# Mutating a nanobody against CutA

The target was the cation tolerance protein CutA from Verrucomicrobiota.

Target sequence: MHDTLLIGWTTVDSEAVAQRLASGLVATRLAACVQIDASVQSVYRWEGAVQSASEWRLMVKFSAARSAELLAYIEAQHPYDVPEWVVVRAEQVAPAYLKWALGESE

Starting nanobody, numbered sequentially along the chain: EVQLVESGGGLVQPGGSLRLSCTASGMDIIIILMGWYRQAPGNQRELAATIVDDDFISYADSVKGRFTISRDKNTVYLQMNSLKPEDTAVYYCHLFARLESDGYGPYWGQGTQVTVSS

In silico complex, binder last:
């Protein structure tokens, strides 16, 4: 897949961390855009028990060309030991938006 | 190979100041982000400050207003003012970089001890 837009999601446990991570992803030019949802309720199993927590979700838009580097970046910069990072490929992107997004994440 | 050389730690009284420095070196290294993390005894390593290029800076809330990160080429500095006992930790220089050999990754210094005690 040549020069396509990918969308990745991760969550953190505070607004300040979400803003820092989002801003860093854009400042490094690894992502074209990051949107922050506040707050989401996460329900998951951890260390043998079902957990529930309020979190901030980041939606990260980036070029497929940056995918391997972005994964390494998230693993390095994310505060969690086991960070969520789930990526999908955009089926369709408006052409002007795609051109902008690929240019900004170069 | 990437090397990080740290200096500037030590013992200081509450309210005092210290300045940490860290120089990154390596063949064909492209620096994406530099910063400082810290780890107090019994705790996990946590972010203190990061800098991207010379113009995007981020701080942990616990140090904002007291610590100042800056960068000159491959050297990153952390000016720590108004130090408190809770700032006592091992401070690690951190680098996220791209290598010509197709490596991406975090690199860490060996750590320098900062102790704030009366």
């Amino acid at each position: 897949m040549h020069d396509t837009l990918l969308i990745g999601w991760t969550t953190v446990d505070s607004e300040a961390v979400a803003q820092r991570l989002a801003s860093g992803l854009v400042a490094t030019r690894l992502a074209a855009c990051v949107q922050i949802d506040a707050s989401v309720q996460s329900v998951y199993r951890w260390e043998g028990a079902v957990q529930s927590a309020s979190e901030w979700r980041l939606m990260v838009k980036f070029s497929a060309a940056r995918s391997a580097e972005l994964l390494a970046y998230i693993e390095a910069q994310h505060p969690y030991d086991v960070p969520e990072w789930v990526v999908v490929r955009a089926e369709q992107v408006a052409p002007a938006y795609l051109k902008w997004a690929l240019g900004e994440s170069e | 190979e990437v090397q990080l050389v740290e200096s500037g730690g030590g013992l200081v009284q509450p309210g005092g100041s210290l300045r940490l420095s860290c120089t990154a070196s390596g063949m064909d290294i492209i620096i994406i982000l530099m910063g400082w993390y810290r780890q107090a005894p019994g705790n996990q390593r946590e972010l203190a400050a990061t800098i991207v290029d010379d113009d995007f800076i981020s701080y942990a809330d616990s140090v904002k207003g007291r610590f100042t990160i800056s960068r000159d080429k491959n050297t990153v500095y952390l000016q720590m003012n108004s130090l408190k006992p809770e700032d006592t930790a091992v401070y690690y220089c951190h680098l996220f970089a791209r290598l010509e050999s197709d490596g991406y990754g975090p690199y860490w210094g060996q750590g320098t001890q900062v102790t704030v005690s009366s």

All structures and binding outcomes here were computed, not measured.

## Val52 to Ala, Phe56 to Trp, Phe96 to Lys

These binder mutations were expected to weaken the complex greatly. In CDR2, Val52 and Phe56 had flanked the target's Ala27, while Phe96 in CDR3 lay against its Glu69, Ala72, Tyr73 and Ala76. The mutant could not be placed reliably, perhaps because lysine brought charge onto a largely nonpolar patch. The starting design remained the parent sequence.

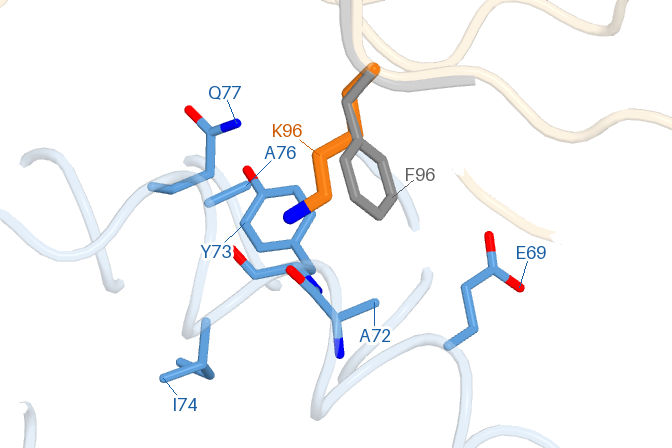
Phe96 to Lys near the target's Ala72 and Tyr73, with the old side chain gray, the new orange and target residues blue. These views use one predicted model apiece and draw its polar contacts as dashes; the text goes by what most predictions agree on, which may be fewer bonds.

## Phe56 to Tyr, Ser58 to Phe, Pro106 to Ala

Engineered into the parent sequence, these mutations loosened predicted binding and were dropped. Phe56 had covered the target's Ser23, Gly24 and Ala27, Ser58 its Arg20, and Pro106 its Ala76. No dependable model showed whether the bulkier CDR2 or the loss of a rigid CDR3 proline mattered.

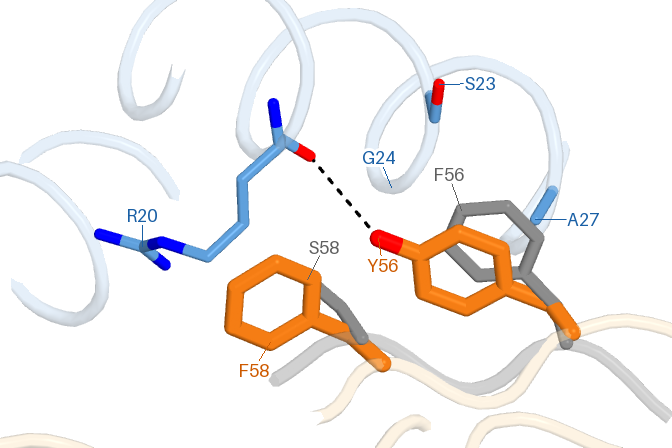
Phe56 to Tyr and Ser58 to Phe beside the target's Arg20, Ser23 and Ala27.

## Ser58 to Met, Phe96 to Met, Pro106 to Phe

With these mutations, the binder was predicted to bind far less avidly, and its position became uncertain. Methionine lacks the flat ring that Phe96 laid on the target helix, and phenylalanine at 106 may have crowded the target's Ala76. None was kept.

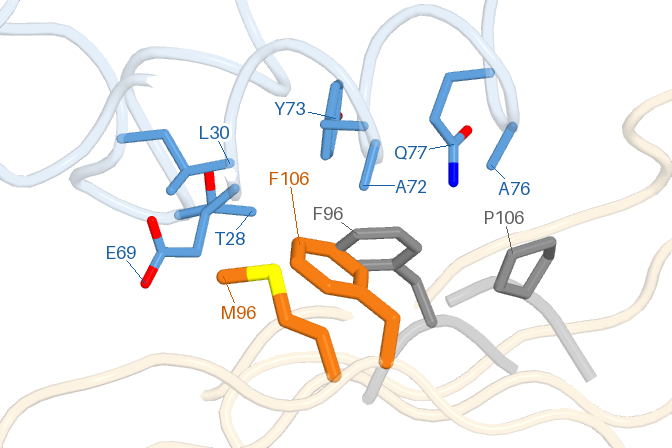
Phe96 to Met and Pro106 to Phe near the target's Tyr73 and Ala76.

## Leu33 to Asp, Phe96 to Trp, Tyr104 to Lys

Upon these mutations, the modelled complex formed much less readily, and they were discarded. Leu33 in CDR1 had rested on the target's Tyr73 and Gln77, and Tyr104 on its Glu69. The new arrangement was unresolved, but burying aspartate or fitting a larger ring at 96 could have been costly.

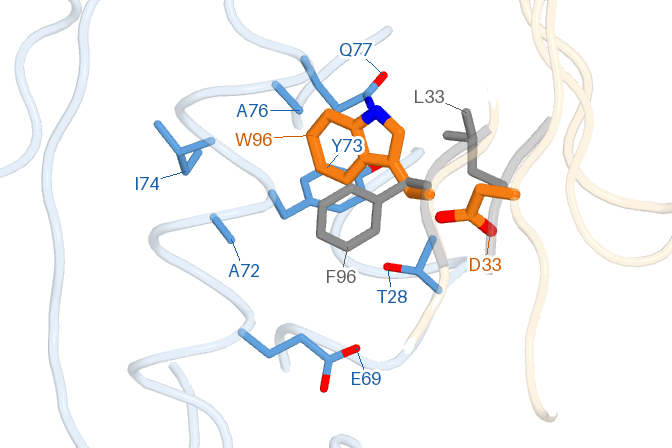
Phe96 to Trp and Leu33 to Asp near the target's Tyr73 and Gln77.

## Asp53 to Ser, Phe56 to Leu, Arg98 to Ile

This mutant probably bound much less tightly, according to the prediction, and was set aside. Asp53 had formed a salt bridge with the target's Arg29, and Arg98 with its Glu69, despite the like-charged Arg66 nearby. Both charges went along with the ring at 56, and no trustworthy complex emerged to separate their effects.

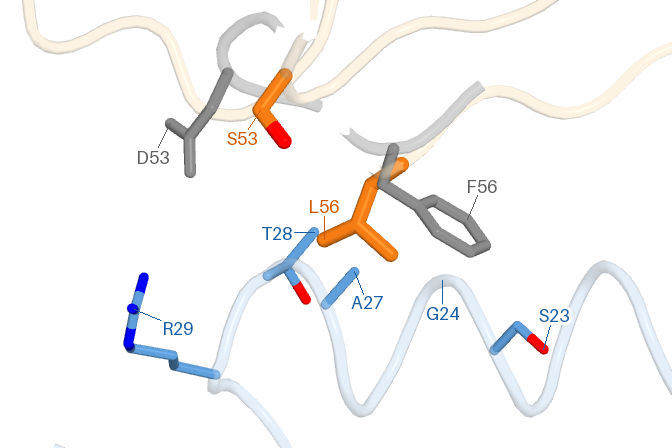
Phe56 to Leu and Asp53 to Ser near the target's Ala27 and Arg29.

## Leu33 to Ser, Val52 to Tyr, Tyr104 to Lys

When introduced, these mutations severely impaired predicted binding and left the placement unclear. Serine offered little to replace leucine against the target's Tyr73, and tyrosine may have been too large where Val52 met its Ala27 and Thr28. Any attraction between Lys104 and the target's Glu69 did not compensate, so the parent sequence stood.

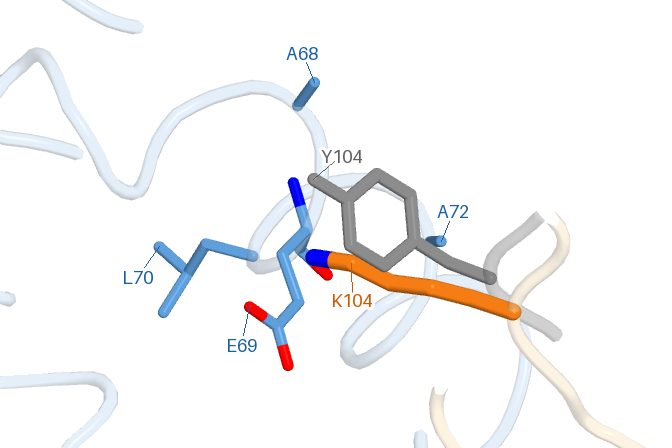
Tyr104 to Lys beside the target's Glu69.

## Phe56 to Tyr, Ser58 to Tyr, Gly103 to Pro

This combination was expected to weaken the complex sharply and was not retained. It added hydroxyl-bearing rings where the binder had faced the target's Arg20 to Ala27, and restricted CDR3 at a glycine with no stable contact. Without a credible model, the cause stayed open.

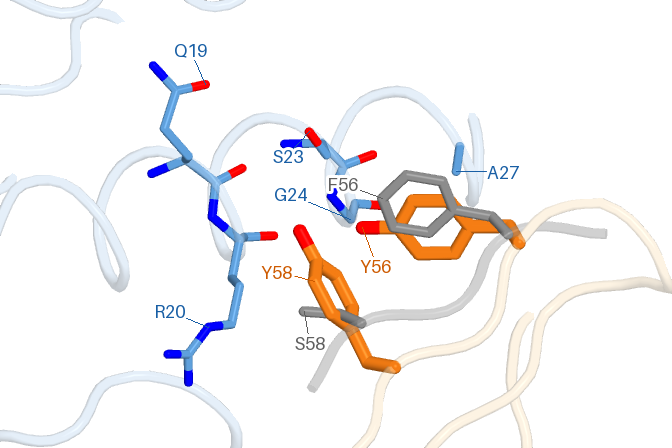
Phe56 to Tyr and Ser58 to Tyr near the target's Arg20 and Ser23.

## Ile32 to Leu, Phe56 to Tyr, Ser58 to Phe

Engineered together, these mutations tightened predicted binding, and the mutant became the parent sequence. Leu32 kept isoleucine's contact with the target's Thr28 and also reached its Leu30. Tyr56 held the target's Ser23 and Ala27, while Phe58 gave its Arg20 a broader surface than serine could.

The gain came despite Leu33 and Tyr37 losing the target's Gln77, and Asp53 losing its salt bridge. The same CDR2 pair had fared worse alongside Pro106 to Ala, suggesting that its value depended on the accompanying mutation.

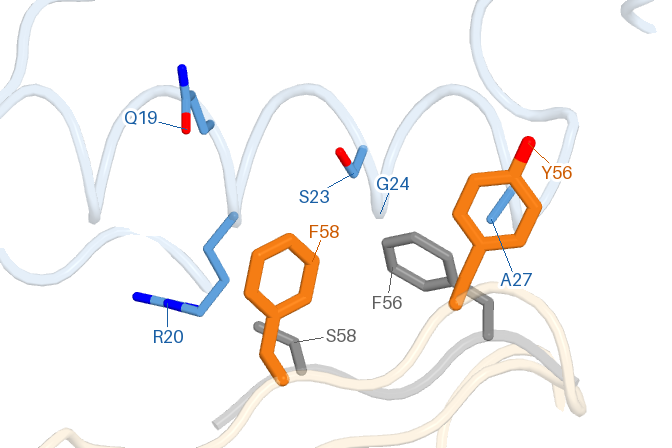
Phe56 to Tyr and Ser58 to Phe beside the target's Arg20, Ser23 and Ala27.

## Asp53 to Gly, Gly105 to Arg, Pro106 to Ala

With these mutations, the binder was predicted to bind less avidly, and they were dropped. Positions 53 and 105 made no lasting contact before or after, and Ala106 still met the target's Ala76. However, Arg98 left the target's Glu69 and Arg66, and Tyr104 left its Ala68, hinting at a shift in CDR3.

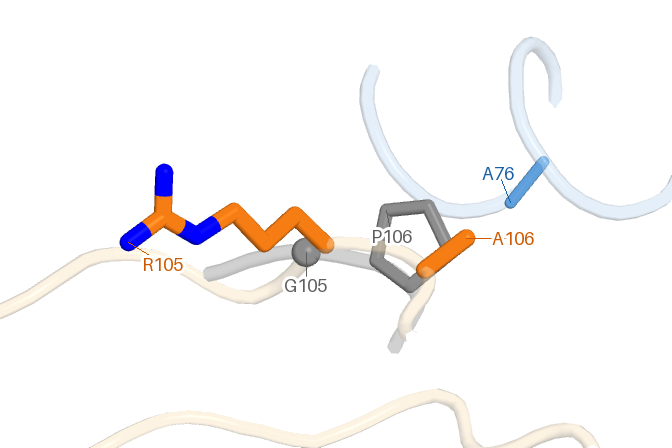
Pro106 to Ala and Gly105 to Arg near the target's Ala76.

## Leu33 to Pro, Arg98 to Asn, Tyr104 to Trp

Upon these mutations, the modelled complex formed far less readily, with no settled geometry. Proline may have distorted CDR1 where Leu33 touched the target's Thr28 and Tyr73, and asparagine could not form a salt bridge with its Glu69. The parent sequence was kept.

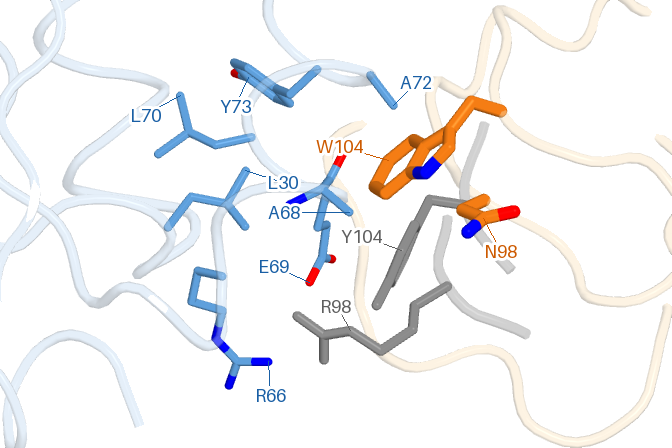
Tyr104 to Trp and Arg98 to Asn near the target's Arg66 and Glu69.

## Tyr56 to Phe, Phe58 to Leu, Arg98 to Asn

These mutations probably left binding much weaker, by prediction, and were discarded. The mutant could not be positioned with certainty. It lacked the hydroxyl of Tyr56, the ring against the target's Arg20 and the charge facing its Glu69, any of which could have contributed.

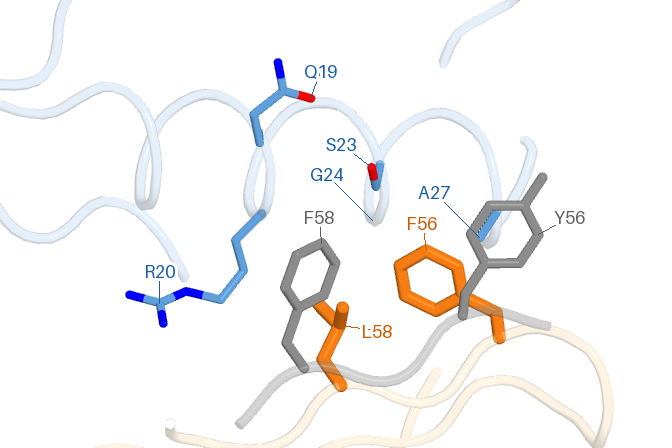
Tyr56 to Phe and Phe58 to Leu near the target's Arg20 and Ser23.

## Ala97 to Gly, Gly103 to Pro, Pro106 to Ala

When introduced, these mutations had little effect on predicted binding, so the parent sequence stayed. Positions 97 and 103 remained out of steady contact, and Ala106 only grazed the target's Ala76. Leu33 regained the target's Gln77, while Arg98 lost its Glu69 and Arg66 contacts and Tyr104 left Ala68. The salt bridge therefore seemed dispensable here.

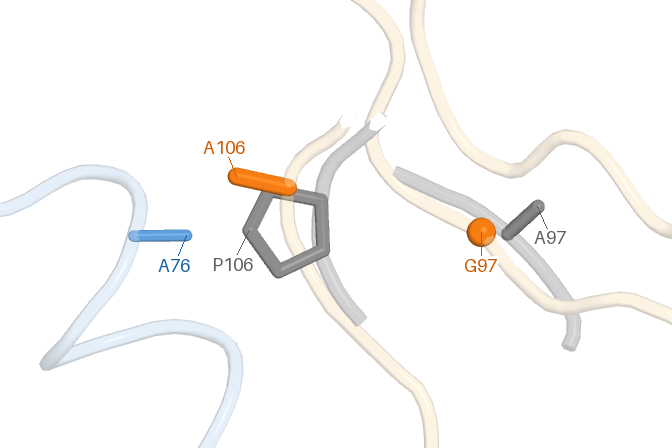
Pro106 to Ala and Ala97 to Gly near the target's Ala76.

## Leu32 to Asp, Arg98 to Gly, Tyr104 to His

This set was expected to weaken the complex greatly and was not kept. No reliable arrangement was found. Aspartate plausibly suited the target's Thr28 and Leu30 poorly, and glycine may have loosened CDR3 while removing its charge near the target's Glu69.

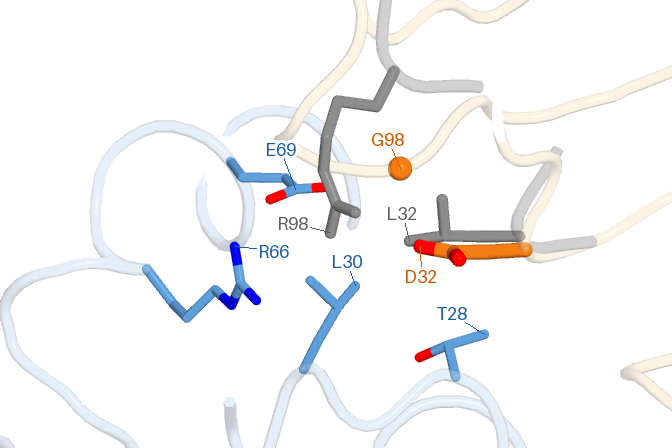
Leu32 to Asp and Arg98 to Gly near the target's Leu30 and Glu69.

## Val52 to Pro, Tyr104 to Phe, Pro106 to Gly

Engineered into the parent sequence, these mutations loosened predicted binding drastically and were abandoned. The binder had touched the target's Ala27 and Thr28 through Val52, Ala68 and Glu69 through Tyr104, and Ala76 through Pro106. The mutant's placement was doubtful, possibly because adding one proline and removing another reshaped both loops.

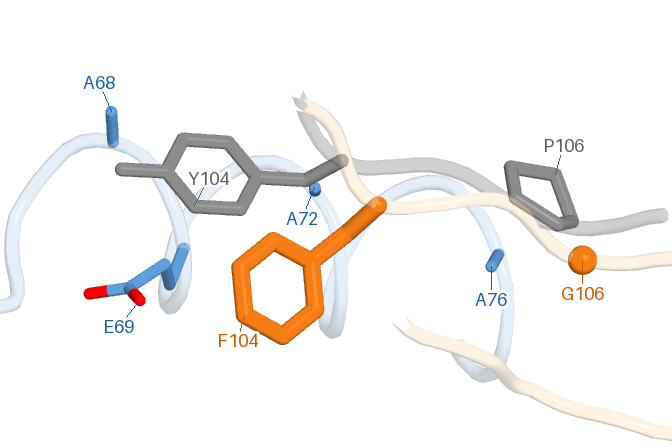
Tyr104 to Phe and Pro106 to Gly near the target's Glu69 and Ala76.

## Leu33 to Arg, Phe96 to Gln, Tyr104 to Arg

With these mutations, the binder was predicted to bind much less avidly, and none was retained. Leu33 and Phe96 had both leaned on the target's Tyr73. No convincing complex formed in the model, perhaps because their polar replacements would lose hydration on burial.

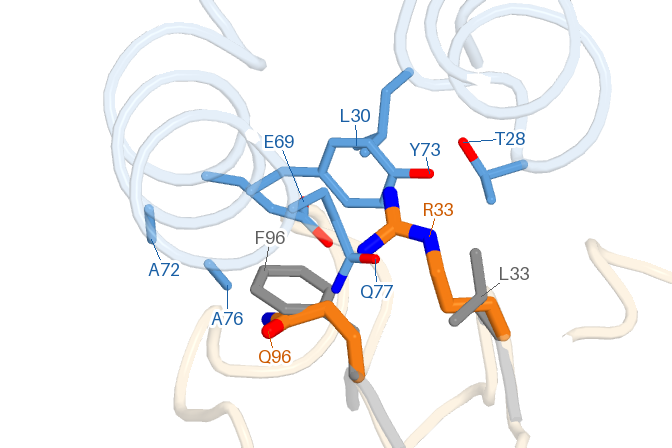
Leu33 to Arg and Phe96 to Gln around the target's Tyr73.

## Ile29 to Leu, Val52 to Ala, Asp53 to Gly

Upon these mutations, the modelled complex formed more readily, giving a new parent sequence. Position 29 stayed out of steady contact. Ala52 met the target's Gly24 instead of its Ala27 and Thr28, which Gly53 now brushed. Tyr56 lost the target's Ala27, and Leu33 regained its Gln77. Smaller side chains may have let CDR2 settle against the helix, although each had appeared separately in a poorer mutant.

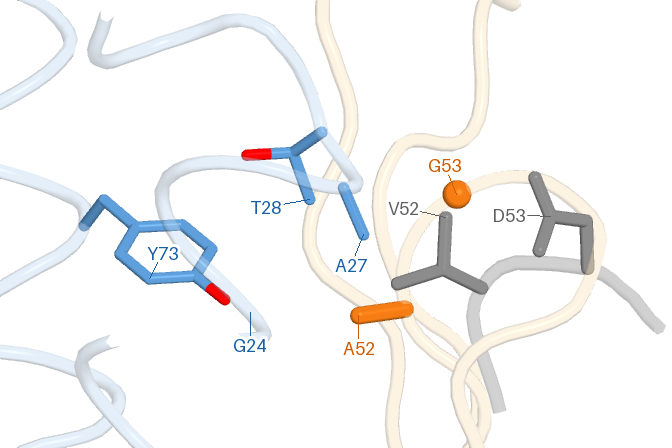
Val52 to Ala and Asp53 to Gly near the target's Gly24, Ala27 and Thr28.

## Asp54 to Glu, Ser101 to Asp, Tyr104 to Val

These mutations probably left predicted binding about as tight, and were not carried forward. Positions 54 and 101 made no persistent contact in either form. Tyr104 had spanned the target's Ala68, Glu69 and Ala72, whereas valine touched only Glu69, suggesting the ring was not essential.

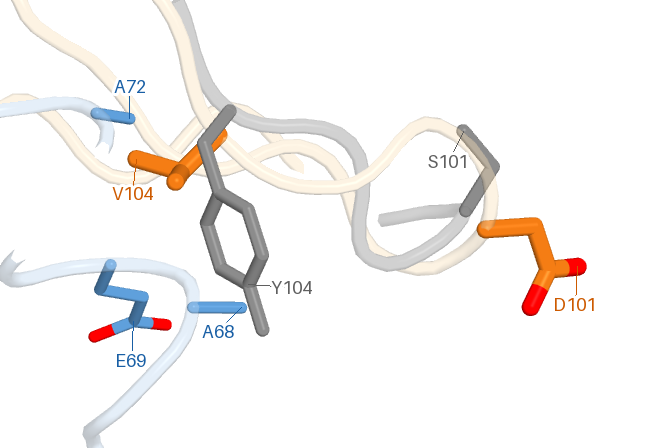
Tyr104 to Val and Ser101 to Asp near the target's Glu69.

## Tyr56 to Arg, Phe58 to Leu, Tyr104 to Phe

When introduced, these mutations badly impaired predicted binding and were dropped. Tyr56 had rested on the target's Ser23, and Phe58 on its Arg20. The new geometry was uncertain, but both rings were gone, and Arg56 may have been repelled by that arginine.

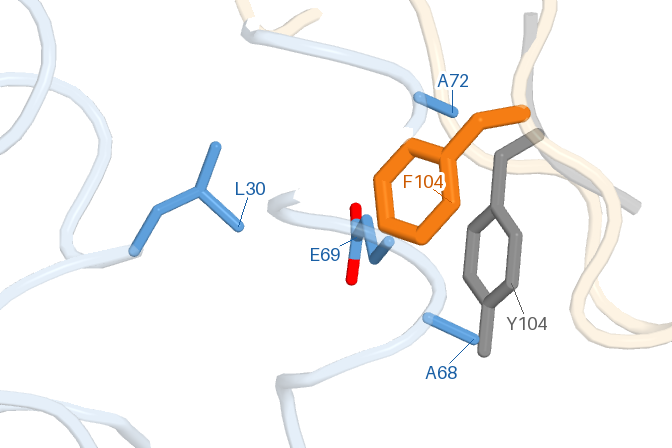
Tyr104 to Phe near the target's Ala68, Glu69 and Ala72.

## Tyr104 to Val, Gly105 to Arg, Pro106 to Ala

These mutations were expected to strengthen the complex and were kept. Val104 held the target's Glu69 and Ala72 but not Ala68. Arg105 made no steady contact, Ala106 only skimmed the target's Ala76, and Leu33 lost its Tyr73. These contacts did not explain the gain. Arg98 did keep its salt bridge, which it had lost when the same mutations at 105 and 106 appeared earlier.

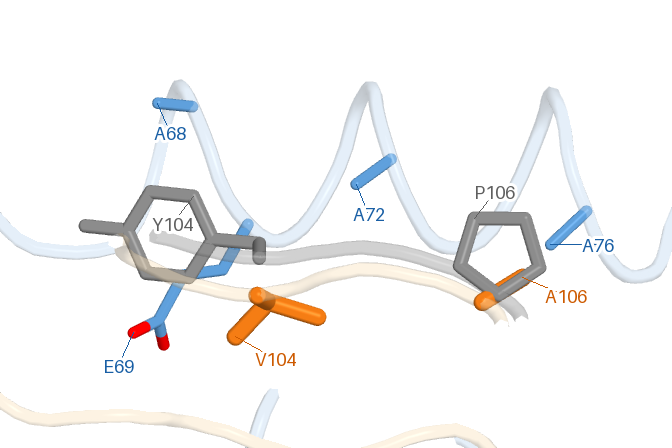
Tyr104 to Val and Pro106 to Ala near the target's Glu69, Ala72 and Ala76.

## The resulting design

That mutant was the best overall, with a confidently modelled interface and far better predicted binding than the start.

Final sequence: EVQLVESGGGLVQPGGSLRLSCTASGMDLIILLMGWYRQAPGNQRELAATIAGDDYIFYADSVKGRFTISRDKNTVYLQMNSLKPEDTAVYYCHLFARLESDGVRAYWGQGTQVTVSS

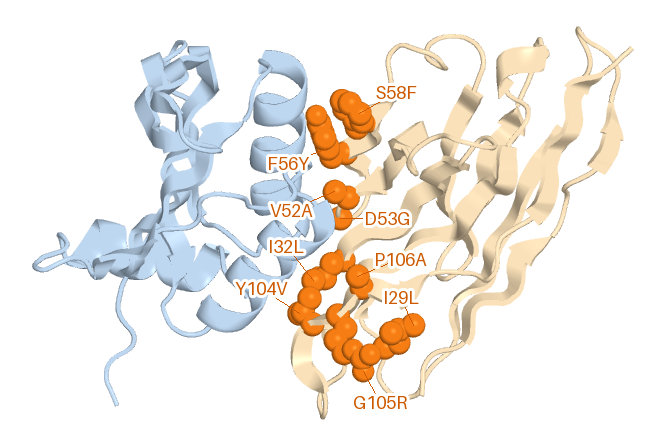
The final complex, with the target pale blue, the binder pale orange and mutated side chains as orange spheres.

## What the predictions favored

The predictions favored mostly nonpolar side chains across two target helices. Binder Phe96 covered the target's Ala72, Tyr73 and Ala76, Leu32 met its Thr28 and Leu30, and Leu33 met its Gln77, which also hydrogen-bonded to framework His94. Framework Leu47 and Phe58 lay against the target's Arg20, with Tyr56 on Ser23. Arg98 paired with the target's Glu69, beside a compact Val104, and small residues worked together at 52 and 53.

Every mutant that replaced Leu33, Phe96 or Arg98 fared far worse, as did those with aspartate at 32, leucine at 58, or a basic or different aromatic residue at 104. Because mutations always came in groups, the predictions argued against those combinations without isolating any single cause.